A binder for this site on the ASCH domain-containing protein of a Thermoprotei archaeon has to cover hydrophobic side chains that lie among charges of both signs. One part of the surface sets leucines and isoleucines beside aspartates, while another surrounds a phenylalanine with arginines and lysines. The chemical problem is to bury the greasy groups without stripping water from charges that then find no partner.

The target sequence is: MSQSRYEQYMEIRFKRKYLDLIADGIKSTTIRRGRRKIFSKYMRIFGGNSLFAEAEVRKISYKRVYQLSLNDAIKDGFLSIDELLEELKEIYPSLSSSDWITIIEFKILNLFCRNISVEVKYKDLSSKDIALLALKYDLVRGRGAEILRLVIEKGSIWQATVTTGRASSRFLIRKVVLDALHKLKENNII

The starting design is a 65-residue minibinder that meets it with two helices: DLPERFARVAQEAKAAIQELSDSPDGDEEVTQKAARLKRLYLTLYRALLAQEEKEEGEAEGGSSQ

In silico complex, binder last:
Amino acid sequence: MSQSRYEQYMEIRFKRKYLDLIADGIKSTTIRRGRRKIFSKYMRIFGGNSLFAEAEVRKISYKRVYQLSLNDAIKDGFLSIDELLEELKEIYPSLSSSDWITIIEFKILNLFCRNISVEVKYKDLSSKDIALLALKYDLVRGRGAEILRLVIEKGSIWQATVTTGRASSRFLIRKVVLDALHKLKENNII
Amino acid sequence: DLPERFARVAQEAKAAIQELSDSPDGDEEVTQKAARLKRLYLTLYRALLAQEEKEEGEAEGGSSQ
Repeated sequence: MSQSRYEQYMEIRFKRKYLDLIADGIKSTTIRRGRRKIFSKYMRIFGGNSLFAEAEVRKISYKRVYQLSLNDAIKDGFLSIDELLEELKEIYPSLSSSDWITIIEFKILNLFCRNISVEVKYKDLSSKDIALLALKYDLVRGRGAEILRLVIEKGSIWQATVTTGRASSRFLIRKVVLDALHKLKENNII
Repeated sequence: DLPERFARVAQEAKAAIQELSDSPDGDEEVTQKAARLKRLYLTLYRALLAQEEKEEGEAEGGSSQ
């Protein structure tokens, strides 16, 4: 029998502000105080109590705080070492430059849900209903129509977003659905 | 448009950060490219997030009793 799946997983919670960066691969590391032994091959990433993503552990590194580089800061979602240090000191107020830290590098495998509603609702029409109507009346063409078809196929803006592999795709997809809603209203269809 | 520009920038930034992870330590060109694209990503992301919060408020406001 192969190794148990739950023995290969660690659970990690992130602040909401990092979830989009993680989903987009802009933040590909997490940093913990101390020299942490990490045996897990996989991570379950949570935003609050909701499972957000699954990831593969790619690399584990140990450094002292003073050894952090710009490269480390960029992988952790920051633009400078100073920004990274400010965040670490917020989490670990007694952190010193000589302390050990563990850098866990990961790659997203699956996206599940977000704690933010991205769906459009108008009266009793869902995002899917809006997309269906907009295509029925030929109000959206080209790339916009392709996006609406994906929303219809997947059933929601969020499910369409997850299919793209980037949580930030929701901005474009939602805009397309909102534009479709506007056109339906302008044309007195709804 | 901003969402479409952001989608392209997000893809490029993701690729640049992956390249950084796959490259030898200390490759300054790869590092600076990733930094530039991340800066653009964060600028556009911040603008879009503010837009999303405004649109969310408008949708909720339109459902008053």

All structures and outcomes here are computed predictions of binding, with nothing measured at the bench. Each variant is made from the running best, initially the starting design.

The first substitution is Y41A, in binder helix 2. The tyrosine lies against target L21, D24 and I26 and hydrogen-bonds to D24. The change is predicted to be severely damaging, and the binder can no longer be placed reliably. Alanine removes both ring and hydroxyl, so lost packing, a lost hydrogen bond or both could be responsible. Y41 stays.

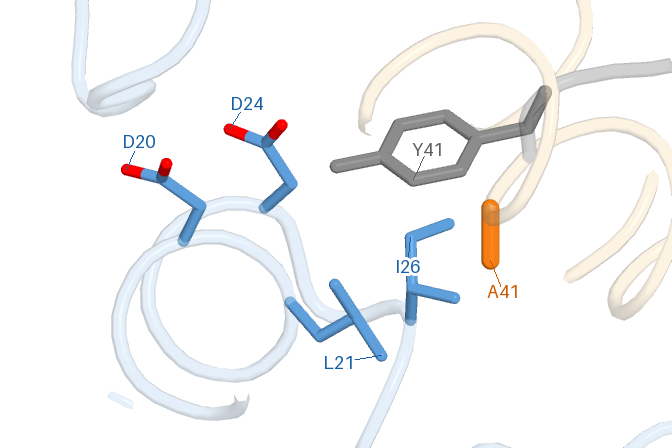
Y41A overlaid on the earlier pose, with the old side chain gray, the new one orange and target D20, L21, D24 and I26 blue. Dashes in these pictures mark polar contacts in a single prediction; the description keeps to bonds found in a majority of the models.

The next variant combines K14L, K38F and E52V. Binder K14 touches target D24. Binder K38 lies across target I26, I74, G77 and L79, hydrogen-bonding to the backbone of I26 and I74, and binder E52 pairs with target R170 while touching F171. The modelled interface deteriorates sharply, leaving no dependable pose, and the variant is dropped. Trading three charged residues for hydrophobic ones may sacrifice too much polar bonding, but their separate effects are unknown.

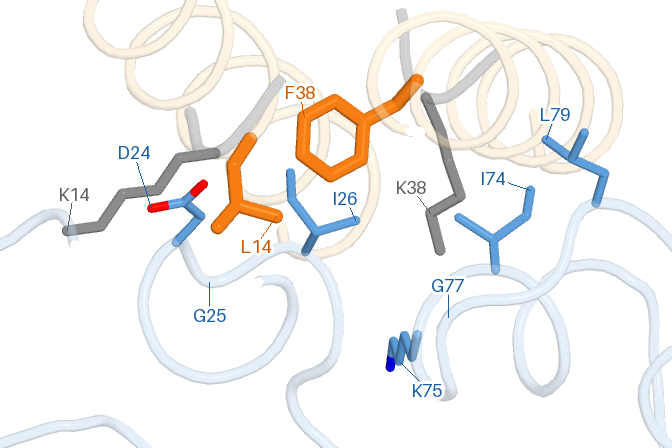
K38F and K14L overlaid on the earlier pose, near target D24, I26, I74, G77 and L79.

L20D changes a helix 1 leucine that rests on target N71, I74 and K75. This is predicted to be very damaging, with no convincing bound arrangement, so leucine is retained. Although target K75 might seem a partner for aspartate, the position probably needs nonpolar bulk, and desolvating a carboxylate beside I74 would be costly.

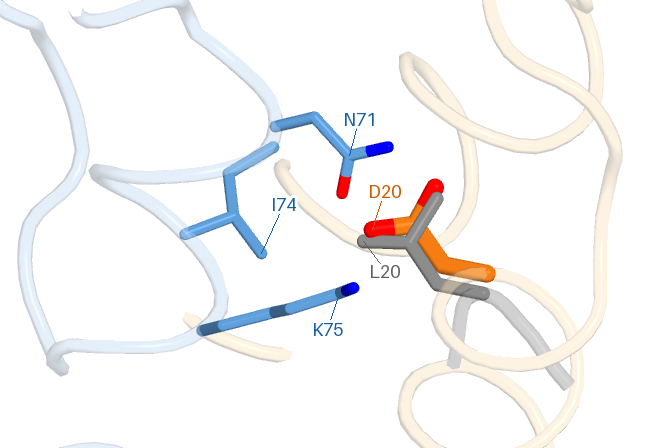
L20D on the earlier pose, with target N71, I74 and K75.

Y41K, Y45R and E55W come together along helix 2. Binder Y41 has its contacts around target D24, binder Y45 hydrogen-bonds to target D20 and touches L21 and F171, and binder E55 forms a salt bridge with target R174. The modelled interface deteriorates badly, and the set is discarded. There is no trustworthy pose to inspect, though the alanine result suggests that losing Y41 could be enough.

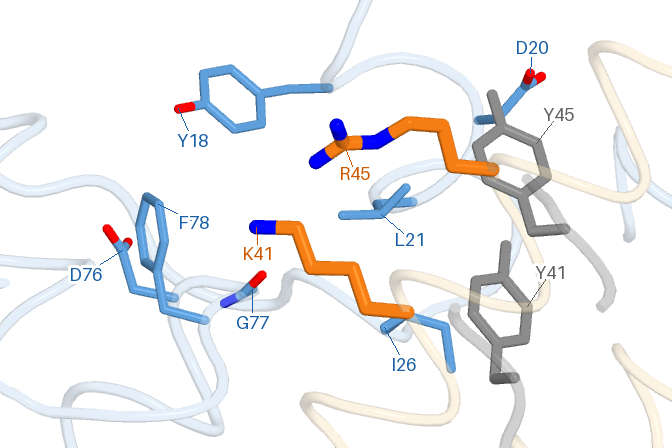
Y41K and Y45R on the earlier pose, near target D20, L21, I26 and F78.

Y45R is then made alone, replacing the tyrosine that spans target D20, L21 and F171. It is predicted to be strongly advantageous and becomes the running best. The arginine lies against target D20 and forms a salt bridge with it, a charge pairing that plausibly outweighs the nearby positive charge of target R170. Elsewhere, binder E55 and E56 gain salt bridges to target K175 and R174 respectively, while binder K14 leaves target D24, so part of the benefit may be indirect.

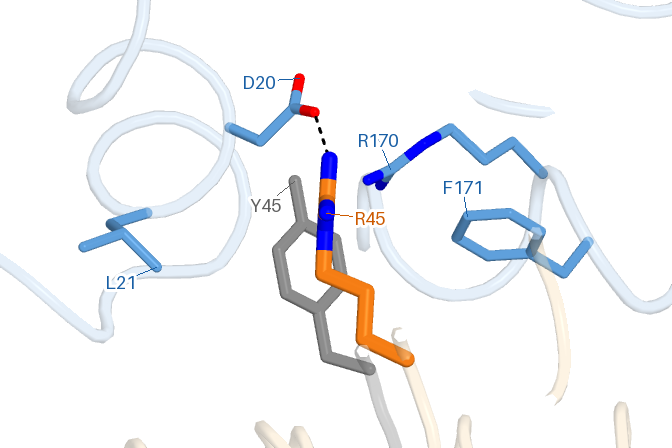
Y45R with target D20, L21, R170 and F171.

E52F replaces a helix 2 glutamate that, in the running best, touches target F171 and has no salt bridge. The modelled interface improves, and the substitution is carried forward. The new ring contacts target V118 and R174. A phenylalanine can cover valine and the aliphatic stem of arginine, which probably suits this spot better than an unpaired carboxylate.

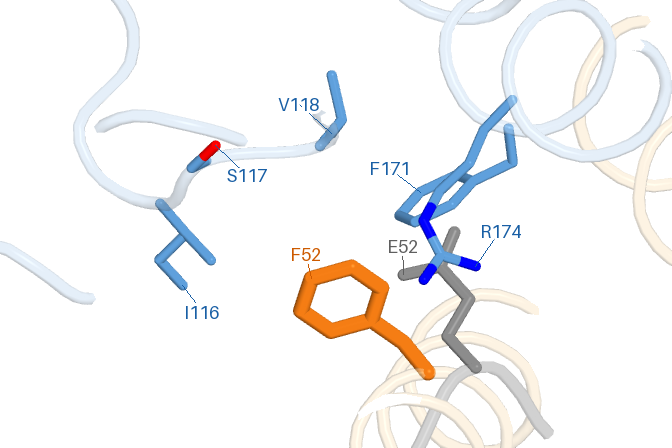
E52F with target V118, F171 and R174.

Another variant brings K14R, R45H and L48P. Binder K14 now touches target G25, binder R45 pairs with target D20 and contacts L21, and binder L48 sits on target F171. The combination is predicted to be highly damaging, gives no settled pose and is set aside. Proline is likely to disrupt helix 2, and a shorter, mostly neutral histidine would struggle to keep the salt bridge, but neither effect is isolated.

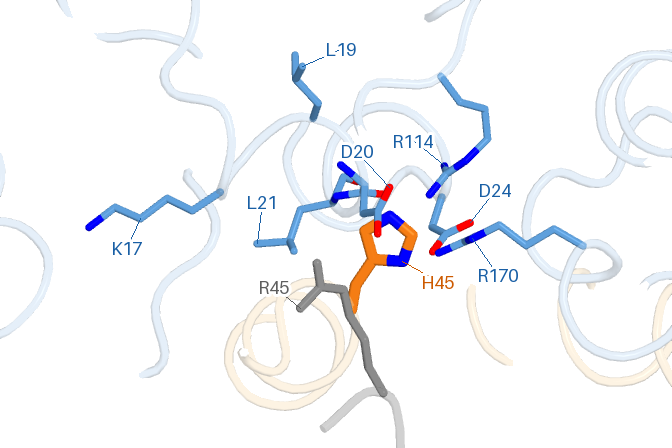
R45H on the earlier pose, near target D20, L21, D24 and R170.

A7L enlarges a helix 1 alanine whose backbone hydrogen-bonds to target S168. Here the modelled interface deteriorates markedly, and the running best keeps alanine. The leucine does reach target S168 and F171, but binder P3, F6 and Q11 lose their contacts with target L172, S168 and R166 respectively. In this setting, the extra bulk seems to win local contact by displacing its neighbours.

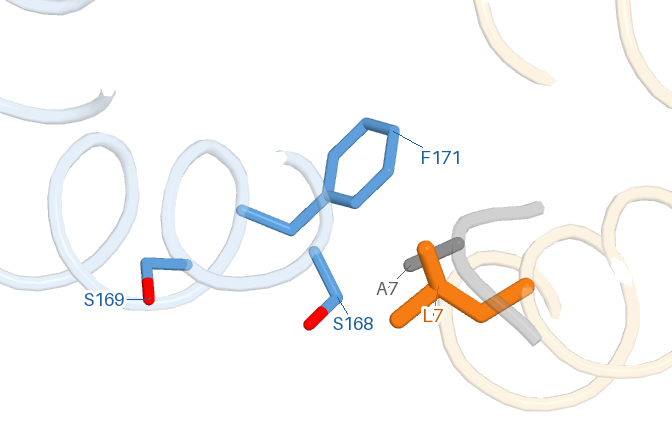
A7L with target S168, S169 and F171.

L48V shortens the helix 2 leucine that leans on target F171. It is predicted to be severely damaging and is not kept. The binder's placement becomes uncertain, perhaps because valine cannot reach the ring as well, and its beta branching is also less favourable in a helix.

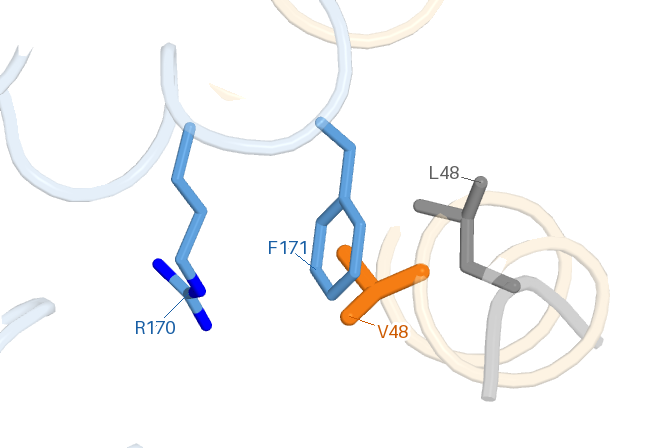
L48V on the earlier pose, beside target R170 and F171.

E60S alters a glutamate late in helix 2 that has no persistent contact with the target. The modelled interface deteriorates greatly, with no reliable pose, so E60 remains. The contacts do not explain this result.

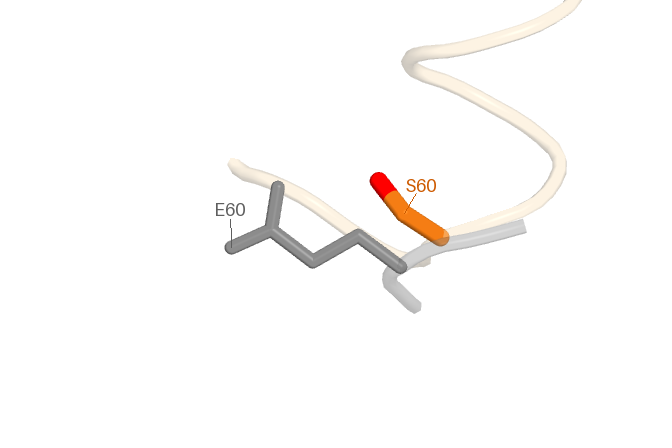
E60S on the earlier pose, with no target residue close enough to be drawn.

K14P, I17M and Y41F are introduced together. Binder K14 touches target G25, binder I17 lies against target I26 and K75, and binder Y41 contacts target I26 and D24, hydrogen-bonding to the latter. The trio is predicted to be very damaging and is dropped, with no clear docking to examine. A proline within helix 1 and the loss of the tyrosine hydroxyl are both plausible causes, so this does not establish that the hydroxyl is essential.

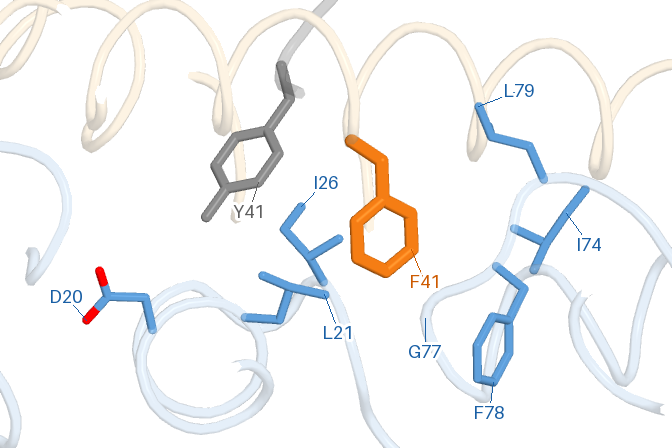
Y41F on the earlier pose, near target D20, L21, I26 and F78.

I17S puts a small polar group in place of the binder isoleucine that meets target I26 and K75. The modelled interface deteriorates steeply and loses its defined pose. Serine presumably leaves target I26 poorly covered, echoing the cost of making nearby binder L20 polar. Isoleucine is retained.

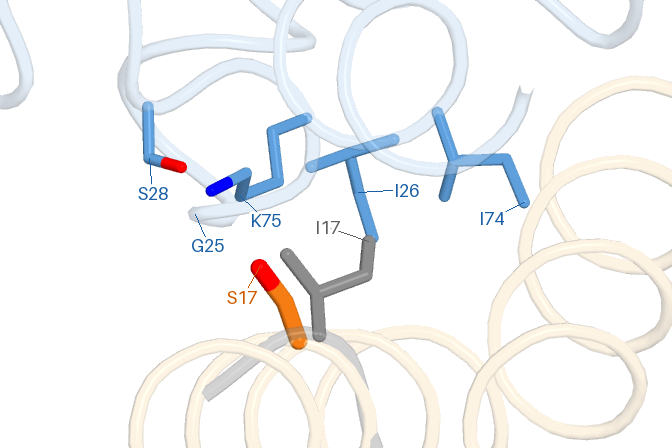
I17S on the earlier pose, near target G25, I26, I74 and K75.

A59V modifies a helix 2 alanine with no lasting partner on the target. The substitution is predicted to be tolerated, leaving the design about level, and the running best is unchanged. Valine picks up target L181, but this peripheral contact apparently adds little.

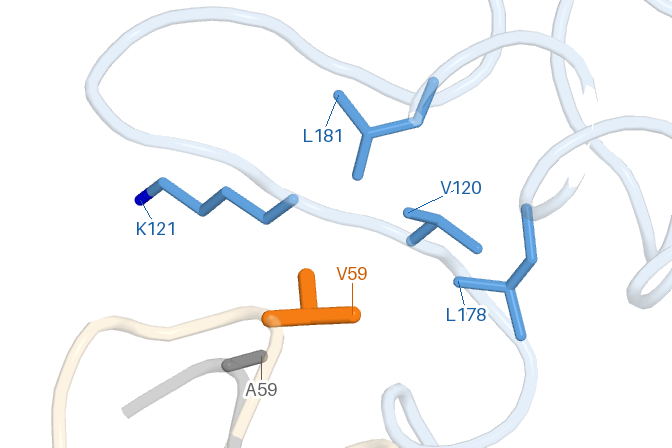
A59V with target V120, K121, L178 and L181.

E55W, now by itself, replaces the binder glutamate that pairs with target R174 and touches L178. It is predicted to be strongly damaging, and E55 stays. No credible pose emerges, but tryptophan necessarily gives up the salt bridge, and its bulk may fit poorly against this basic target helix.

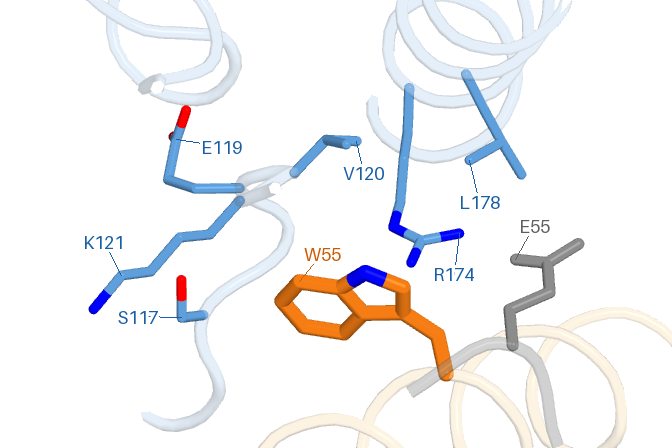
E55W on the earlier pose, near target V120, K121, R174 and L178.

E4Q, K14L and I17F all fall in helix 1. Binder E4 only grazes target L172, binder K14 meets target G25, and binder I17 contacts target I26 and K75. The modelled interface deteriorates severely, the binder's position is unresolved, and none is adopted. Phenylalanine may be the wrong shape for position 17, although K14L, present in an earlier damaging combination, is also a suspect.

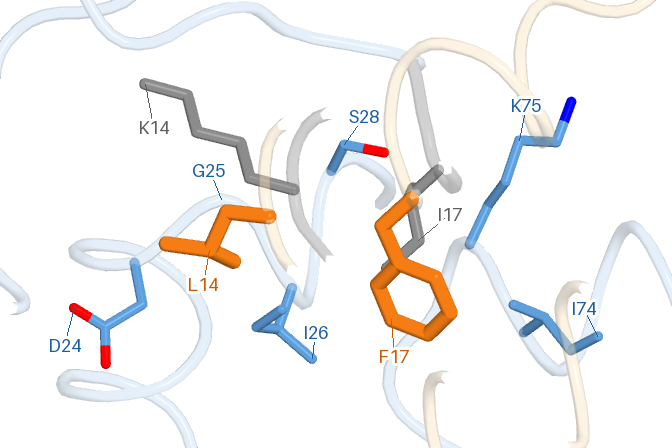
I17F and K14L on the earlier pose, near target G25, I26, I74 and K75.

F6L, T31W and Y41I involve both helices. Binder F6 rests on target S168 and F171, binder T31 touches target L70 and hydrogen-bonds to N71, and binder Y41 engages target D24 and I26. This variant is predicted to be highly damaging and is rejected, again without a dependable pose. Each change disturbs an existing contact, so blame cannot be assigned, though the result agrees with the other replacements of Y41.

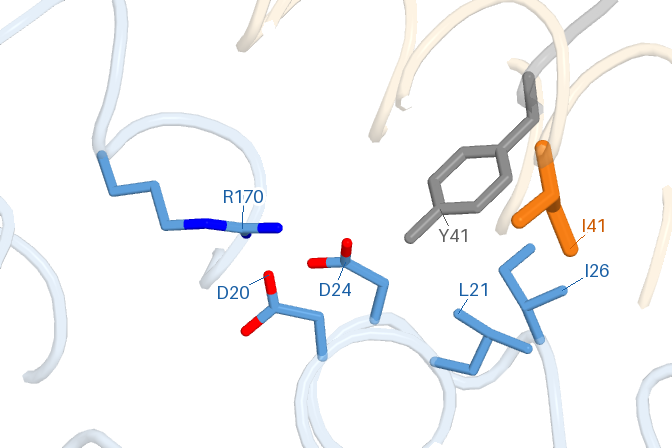
Y41I on the earlier pose, near target D20, L21, D24 and I26.

A7L, K38F and L49K make up the next variant. Binder A7 has its backbone hydrogen bond to target S168. Binder K38 lies over target I26, I74, G77 and L79, now bonding to the backbone of I74 and F78, and binder L49 touches target F171. Together they are predicted to be advantageous, and all three enter the running best.

Binder L7 now contacts target R166, S168 and S169, a different seating from the one it took alone. Binder F38 settles among target L21, I26, G77, F78 and L79, where hydrophobic burial may repay the lost hydrogen bonds. Binder K49 keeps contact with target F171 and adds a salt bridge to D20. Binder I17, L20 and R45 also gain contacts with target I74, K75 and F171 respectively, and R45 is no longer close to the like charge of target R170. No single substitution can take the credit. Since A7L is damaging alone and K38F appears in a damaging combination, their value probably depends on the surrounding residues.

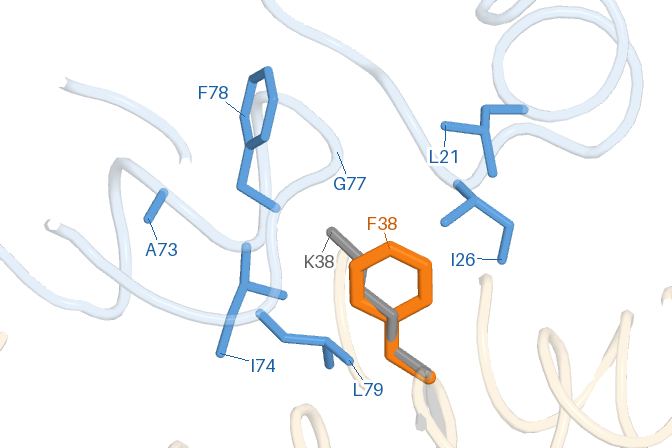
K38F with target L21, I26, I74, G77, F78 and L79.

That variant is the best overall. It carries A7L, K38F, Y45R, L49K and E52F, and its modelled interface is well defined and greatly improved over the start. Its sequence is: DLPERFLRVAQEAKAAIQELSDSPDGDEEVTQKAARLFRLYLTLRRALKAQFEKEEGEAEGGSSQ

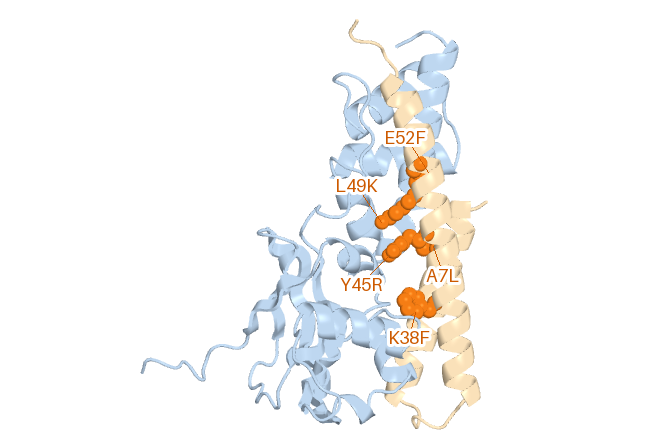
The whole final complex, with the target pale blue, the binder pale orange and the side chains that differ from the start as orange spheres.

The predictions favor a binder that covers two hydrophobic patches and pairs with the charges around them. At the patch formed by target L21, I26, I74 and L79, they favor binder I17 and L20 for aliphatic packing, and Y41 for a ring with a hydrogen bond to target D24. Binder F38 fits here too, at least alongside L7 and K49. Around target F171, they favor a full-length leucine at binder position 48 and an aromatic at 52, which in the final complex touches target F171, R174, K175 and L178. Binder P3 and F6 complete that cover.

At the edges, the favored charges are complementary: long basic side chains at binder positions 45 and 49 near target D20, with the clearest evidence for R45, and glutamates at 55 and 56 facing target K175 and R174. The predictions argue against small or polar replacements at binder positions 17 and 20, trimming 41 or 48, exchanging E55 for a bulky aromatic, enlarging position 7 on its own and, less directly, putting proline in either helix. An added hydrophobic contact at position 59 brings no evident gain, and E60S warns that even a residue without a target contact may not be free to change.